The target is a helix-turn-helix transcriptional regulator from Cyanophyceae.

Target sequence: MVGITRRPLNDKEKRLSRLCQNLRGEHSQVWLAGKVGVHPSTVSFWESGMSSPKQENLEKLARFMGCDLEVLEKHLEFGTDLPKLSALELPIEQLLEVVRSRSTSERVLVAQAALEGIEV

Starting minibinder sequence: SAEELTPEEEELVRKIKEVFEENLEGLSEADKAVFEKIFDYAYMALVEEGVNKKQLENFVKFILDELEKEDIISEEQAQKIEDEAMEVINQ

Structure prediction before any mutation:
């Protein structure tokens, strides 16, 4: 039988764990560690929930996320919303991949909105 | 930030490792090797996040959770090791 963690995670620990899993999606913990600039075991710590990340490492995580450290810290402590990355904040290559994965009708809507946004 | 532990921190980590080793003495060499890998992996996180009482507690709990996931120790053994390691941390 696989063991369960020794104690329930508190809300802060759960939020950090969920955040890391959401950020990496289908990518490995090693991938996320590389993006953030930390050792892979540190991401494992964060995802286990059994961690107290130091400020320097939270700054690295916030930088990867594209948000202010205060926003990240408030989310972890109080569960306040994180700003969702808009399509305009993604590198153009990633944005194009998202668009290519959508249906034809969705792609037409994105193209129309993009053309409308070019006006001054 | 420092990439190395102080001599006092290294001594605490060594004493914690001894708690594990004494409790795992009867295991197969394969299971002991898995423990060594888990411990070394967690050690890197401890060094990167820094040592304090809370982080040492987290370090111990992480290792125990991984050992339970591998079916190397039971929940009862994990609790025993945790209690003994906490005494080292709190001395």
């Amino acid at each position: 039988m696989v063991g369960i963690t020794r104690r329930p995670l508190n809300d802060k620990e759960k939020r950090l764990s969920r955040l890391c899993q959401n950020l990496r999606g289908e990518h490995s913990q090693v991938w996320l560690a590389g993006k953030v600039g930390v050792h892979p075991s540190t991401v494992s710590f964060w995802e286990s929930g059994m961690s107290s990340p130091k400020q320097e490492n939270l700054e690295k995580l916030a930088r990867f996320m594209g948000c202010d450290l205060e926003v990240l810290e408030k989310h972890l402590e109080f569960g306040t919303d994180l700003p969702k990355l808009s399509a305009l904040e993604l590198p153009i290559e990633q944005l194009l991949e998202v668009v290519r994965s959508r249906s034809t009708s969705e792609r037409v809507l994105v193209a129309q909105a993009a053309l409308e946004g070019i006006e001054v | 930030s420092a990439e190395e532990l102080t001599p006092e921190e290294e001594e605490l980590v060594r004493k914690i490792k001894e708690v594990f080793e004494e409790n795992l003495e009867g295991l197969s060499e394969a299971d002991k090797a898995v423990f060594e890998k888990i411990f070394d992996y967690a050690y890197m996180a401890l060094v990167e996040e820094g040592v304090n009482k809370k982080q040492l507690e987290n370090f111990v709990k992480f290792i125990l959770d991984e050992l339970e996931k591998e079916d190397i120790i039971s929940e009862e053994q994990a609790q025993k090791i945790e209690d003994e390691a906490m005494e080292v941390i709190n001395q």

Every structure and binding outcome below is computed rather than measured.

Problem: How does M44G change affinity for the target?

Solution: It is predicted to lower it sharply, so the starting sequence remains the working design. Met44, on binder helix 2, rests against the target's His39. With glycine, no reliable binding pose emerges, perhaps because nothing in this design makes up for the missing side chain.

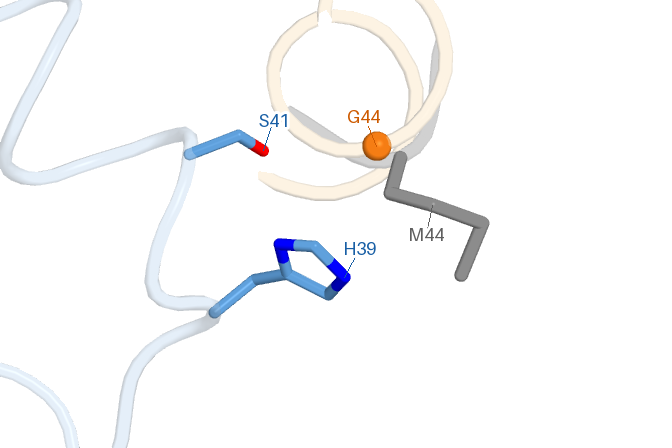
M44G beside target His39 and Ser41, with the old side chain in gray, the new residue in orange and target residues in blue. Here and below, any dashes link polar atoms that lie close in one sampled model; the discussion ignores those that don't recur across predictions.

Problem: Following A45L/Q55H, how does the binder compare with the working design?

Solution: It is predicted to bind far worse. Binder Ala45 nestles against target Ser41 and Phe45, while Gln55, on binder helix 3, hydrogen-bonds to the target's Ser52 backbone. The variant has no convincing pose. Leucine may crowd the alanine's site, but this trial cannot separate the mutations.

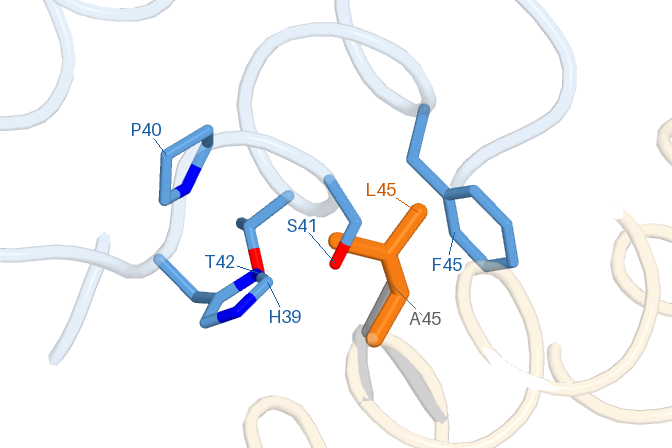
A45L overlaid on the working design's pose, near target Ser41, Thr42 and Phe45.

Problem: At a best estimate, does E82K strengthen, weaken or preserve binding?

Solution: It weakens it, by this prediction. Glu82, on binder helix 4, lies against target Arg6 and forms a salt bridge with it. Lysine loses both interactions and only grazes target Thr5. Putting a positive charge near the arginine is the likely cost.

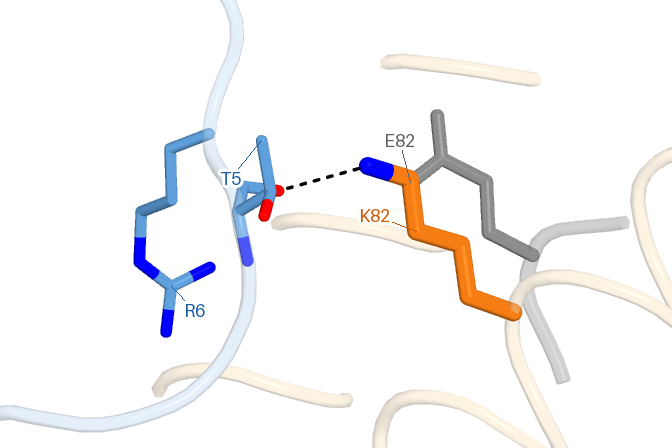
E82K with target Thr5 and Arg6.

Problem: Does the L64F variant enhance binding?

Solution: No, predicted binding falls steeply. Leu64, on binder helix 3, only brushes target Arg6, yet phenylalanine leaves the binder without a dependable pose. That slight contact does not explain so large a loss.

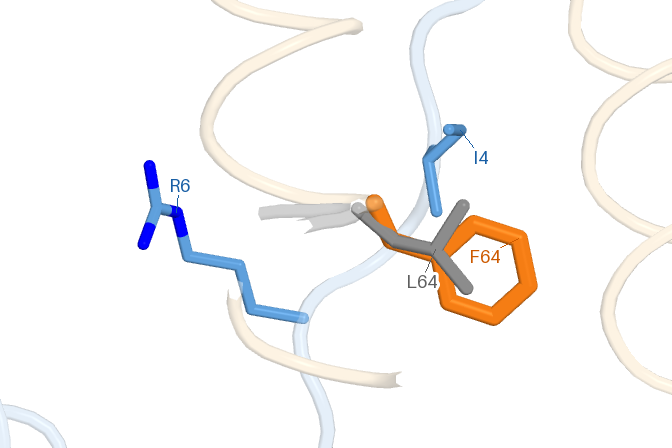
L64F with target Ile4 and Arg6.

Problem: Does E68L/Q77E strengthen the binder's hold on the target?

Solution: No, modelled binding stays roughly where it was, and the mutations are not kept. Leucine gives up the salt bridge between binder Glu68 and target Arg6, but binder Asp65 forms one instead, which may compensate. Position 77, on binder helix 4, makes no consistent target contact with either side chain.

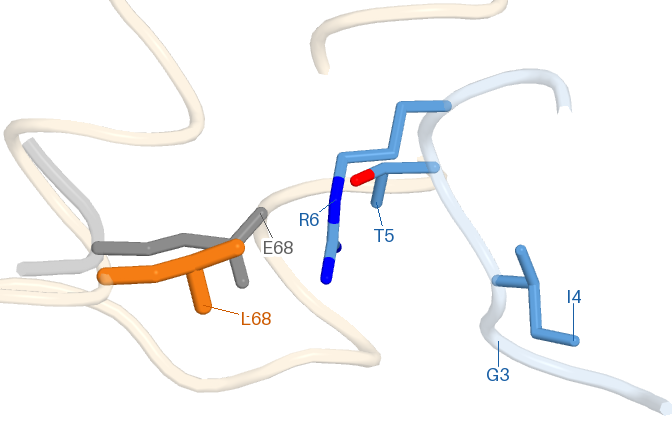
E68L with target Ile4, Thr5 and Arg6.

Problem: What does Y41V do to affinity?

Solution: It is expected to lower it greatly. Tyr41, on binder helix 2, lies across target His39, Pro40 and Ser41, and hydrogen-bonds to the target's backbone and Ser44. Valine, which yields no trustworthy pose, presumably lacks both the reach and the hydroxyl for this job.

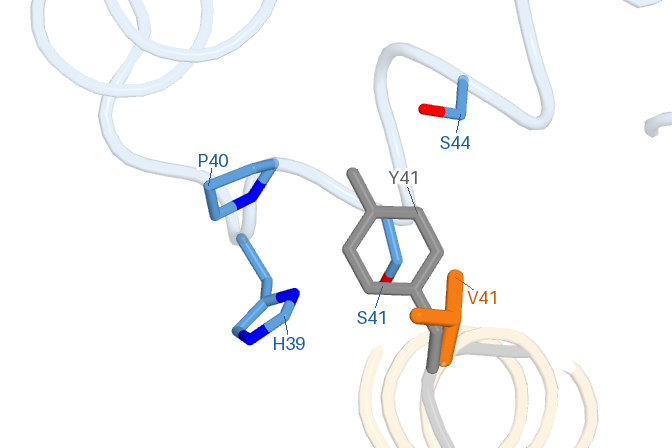
Y41V overlaid on the working design's pose, near target His39, Pro40, Ser41 and Ser44.

Problem: After E48R, how does binding compare with that of the working design?

Solution: It is far worse in the prediction. Glu48, on binder helix 2, touches target Val38 and hydrogen-bonds to the target's His39 backbone and Thr42. Arginine gives no settled pose. A long, positive hydrogen-bond donor probably fits badly where a carboxylate was accepting bonds.

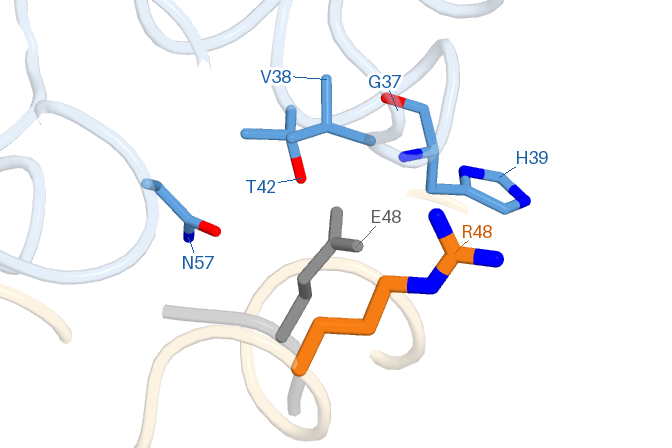
E48R overlaid on the working design's pose, near target Val38, His39 and Thr42.

Problem: Is F59W likely to strengthen, weaken or preserve binding?

Solution: It is predicted to preserve it, and the working design stays unchanged. Binder Phe59 sits against target Phe45, which tryptophan hardly touches. Binder Glu49, Gln55 and Asn58 gain contact with that ring, possibly offsetting both this loss and a lost hydrogen bond from binder Tyr41 to target Ser44.

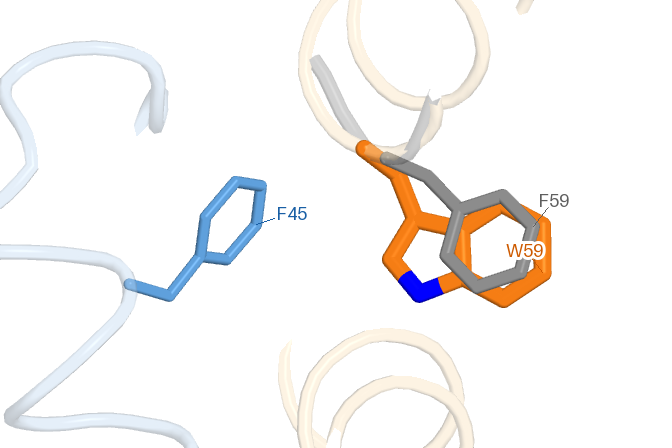
F59W with target Phe45.

Problem: Does the E48A variant improve binding?

Solution: No, it greatly reduces computed binding, and the pose becomes uncertain. Alanine cannot reproduce binder Glu48's side-chain hydrogen bonds to target His39 and Thr42. Since a small, neutral residue fares as poorly as arginine, the carboxylate itself seems to matter.

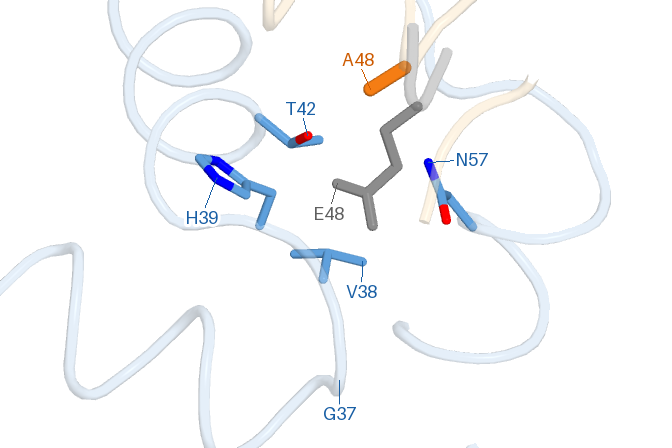
E48A with target Val38, His39 and Thr42.

Problem: Does E48R/E82Q tighten the binder's grip?

Solution: No, predicted binding gets much weaker, with no clear pose. The binder loses the carboxylates facing target Thr42 and Arg6. E48R was already very damaging alone, so the trial says little about E82Q.

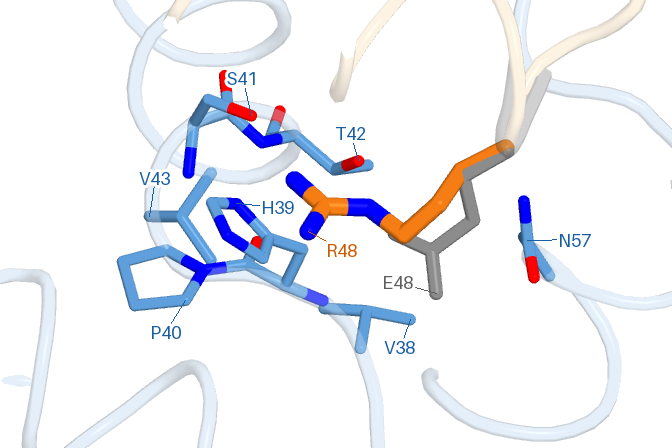
E48R overlaid on the working design's pose, near target His39, Thr42 and Asn57.

Problem: How does L46F/E49D affect affinity?

Solution: Modelled affinity drops sharply, and no reliable pose remains. On binder helix 2, Leu46 only skims target Phe45, whereas Glu49 hydrogen-bonds to the target's Trp46, Asn57 and Lys54 backbone. Aspartate may be too short for that network, or phenylalanine too bulky for its site.

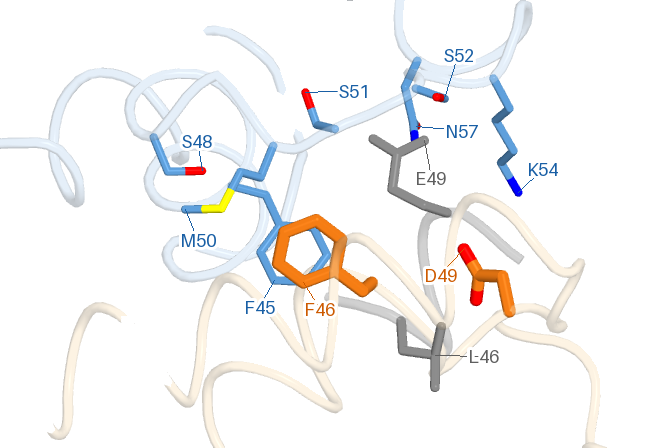
L46F/E49D overlaid on the working design's pose, near target Phe45, Lys54 and Asn57.

Problem: With A45Y, how does the binder measure up to the working design?

Solution: It is expected to bind far worse. Binder Ala45 touches target Ser41 and Phe45, sitting close enough for its backbone to hydrogen-bond to the serine. Tyrosine produces no convincing complex, probably because that close approach leaves no room for a ring.

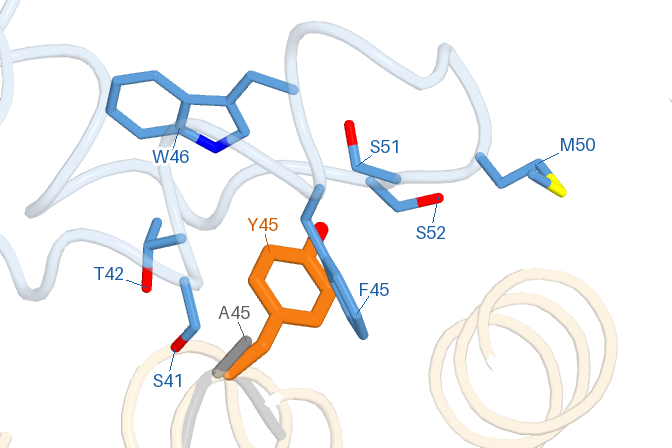
A45Y overlaid on the working design's pose, near target Ser41, Thr42 and Phe45.

Problem: Would K61Y strengthen, weaken or preserve binding?

Solution: It strengthens it, by this prediction, and joins the working design. Lys61, on binder helix 3, touches target Met50 but puts a positive charge near target Arg7. Tyrosine keeps the methionine contact and also lies against target Arg6 and Arg7, while binder Asn58 gains a hydrogen bond to the latter. The likely benefit is trading charge repulsion for a neutral ring, a good partner for arginine.

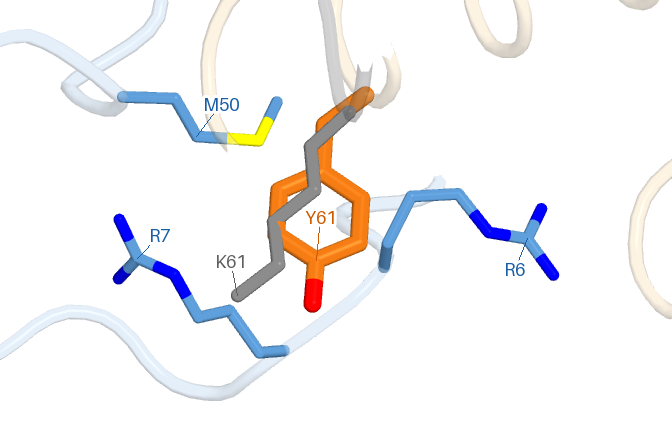
K61Y with target Arg6, Arg7 and Met50.

Problem: Does A45L on its own enhance binding?

Solution: No, predicted binding is greatly reduced. The snug fit of binder Ala45 against target Ser41 and Phe45 gives way to an uncertain pose. Leucine is therefore harmful without Q55H, which supports the idea of a size limit here.

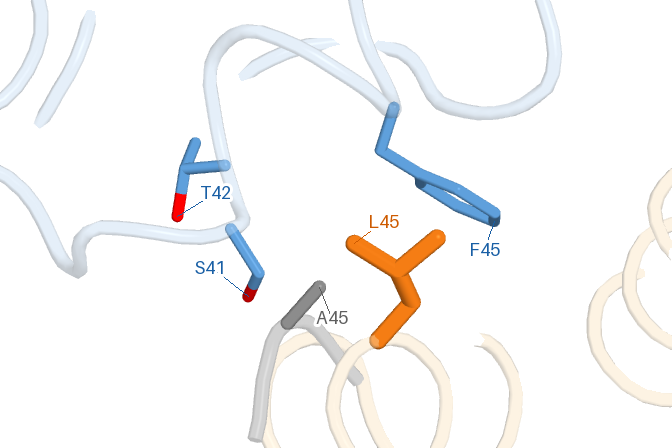
A45L with target Ser41, Thr42 and Phe45.

Problem: Does N58H give the binder a firmer hold?

Solution: No, computed binding gets weaker. Asn58, on binder helix 3, hydrogen-bonds to target Arg7 and touches target Met50 and Ser51. Histidine keeps only the methionine contact. Binder Gln55 also loses target Ser52, and binder Tyr61 loses target Arg7, suggesting that the ring disturbs its neighbors.

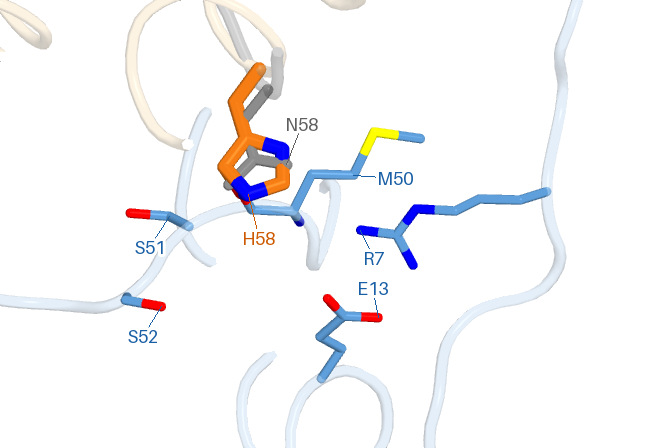
N58H with target Arg7, Met50, Ser51 and Ser52.

Problem: How does E48D change affinity for the target?

Solution: It is predicted to raise it, and E48D is carried forward alongside K61Y. Binder Asp48 keeps the glutamate's hydrogen bonds to the target's His39 backbone and Thr42, plus those from its own backbone to target Lys54 and Asn57. It also settles against Thr42. The shorter side chain seems to deliver the same carboxylate with a closer fit.

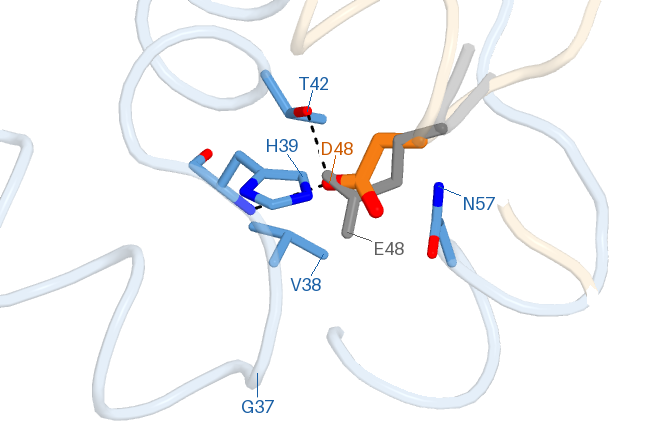
E48D with target Val38, His39, Thr42 and Asn57.

Problem: Following A42L/A45E, how does the binder compare with the working design?

Solution: It is modelled as binding far worse, with no dependable pose. Both alanines, on binder helix 2, touch target Phe45. Crowding at position 45 would match the leucine and tyrosine results there, but the effect of A42L is not isolated.

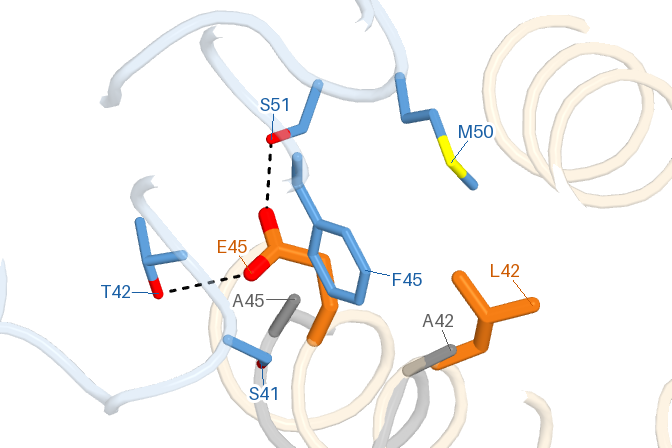
A42L/A45E overlaid on the working design's pose, near target Ser41, Phe45 and Met50.

Problem: What is the best estimate for Y41L: stronger, weaker or preserved binding?

Solution: Much weaker, in the prediction. Binder Leu41 keeps the backbone hydrogen bond to target Ser41 but loses the tyrosine's packing and its bonds to target Pro40 and Ser44. Binder Asp48 and Phe62 also lose some packing. As with valine, a merely hydrophobic side chain appears insufficient.

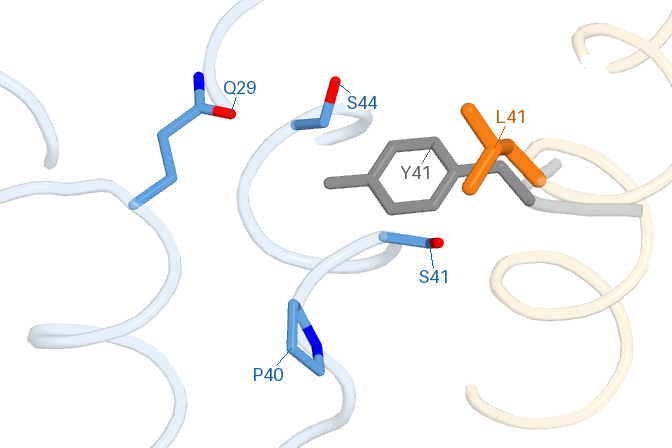
Y41L with target Pro40, Ser41 and Ser44.

Problem: Does the M44G/Q55M variant enhance binding?

Solution: Yes, predicted binding improves, and both mutations are kept. Binder Gly44 replaces the methionine's packing against target His39 with a backbone hydrogen bond, and binder Met55 trades the glutamine's contacts with target Ser52 for packing against target Phe45 and Ser51.

The pose shifts. Target His39 gains a contact with binder Val47 and a hydrogen bond with binder Asp48. Binder Tyr41 and Glu49 lose their respective hydrogen bonds to target Ser44 and Trp46, and binder Ala42 leaves target Phe45.

Glycine may let the helix sit closer in this arrangement. M44G alone was very damaging in the starting design, so its effect apparently depends on Q55M, the mutations kept earlier, or both. Neither new mutation can take sole credit.

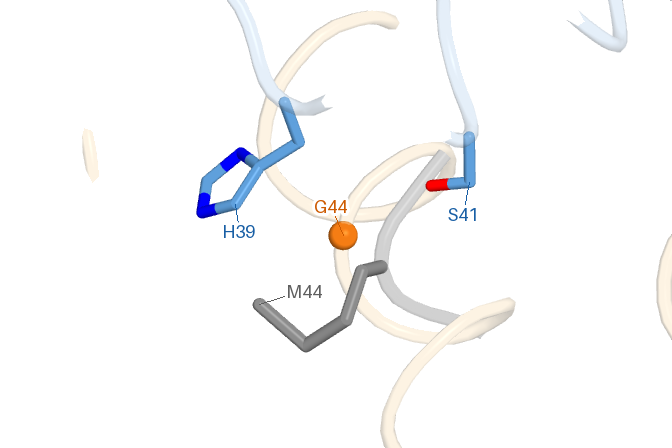
M44G with target His39 and Ser41.

The best design overall carries M44G/E48D/Q55M/K61Y. It is predicted to bind far better than the start, with a confidently modelled interface.

Final sequence: SAEELTPEEEELVRKIKEVFEENLEGLSEADKAVFEKIFDYAYGALVDEGVNKKMLENFVYFILDELEKEDIISEEQAQKIEDEAMEVINQ

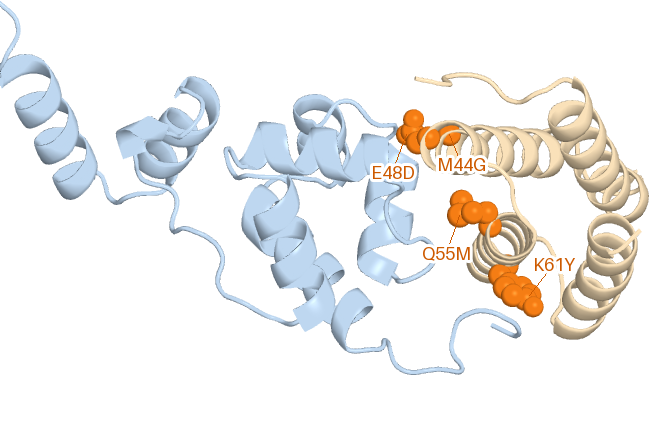
The final complex, with the target in pale blue, the binder in pale orange and the side chains changed by M44G/E48D/Q55M/K61Y as orange spheres.

The predictions favor an interface built on binder helix 2, set against the target from Val38 to Trp46. On that helix they favor tyrosine at 41 for its broad packing surface, a small alanine at 45, and a carboxylate at 48, preferably aspartate. Binder Glu49 is worth keeping for its hydrogen bonds, although it was never changed alone. Glycine at 44 is supported only alongside the other final mutations.

On binder helix 3, they favor asparagine over histidine at 58 and tyrosine over lysine at 61, near the target's positively charged N-terminal stretch, where the ring ends up against target Ile4. Binder Met55, introduced with Gly44, offers a hydrophobic partner for target Phe45.

The binder changes to avoid are larger side chains at 45, aliphatic replacements at 41, loss of the acid at 48, phenylalanine at 64, and positive charge at 61 or 82, close to the target's arginines.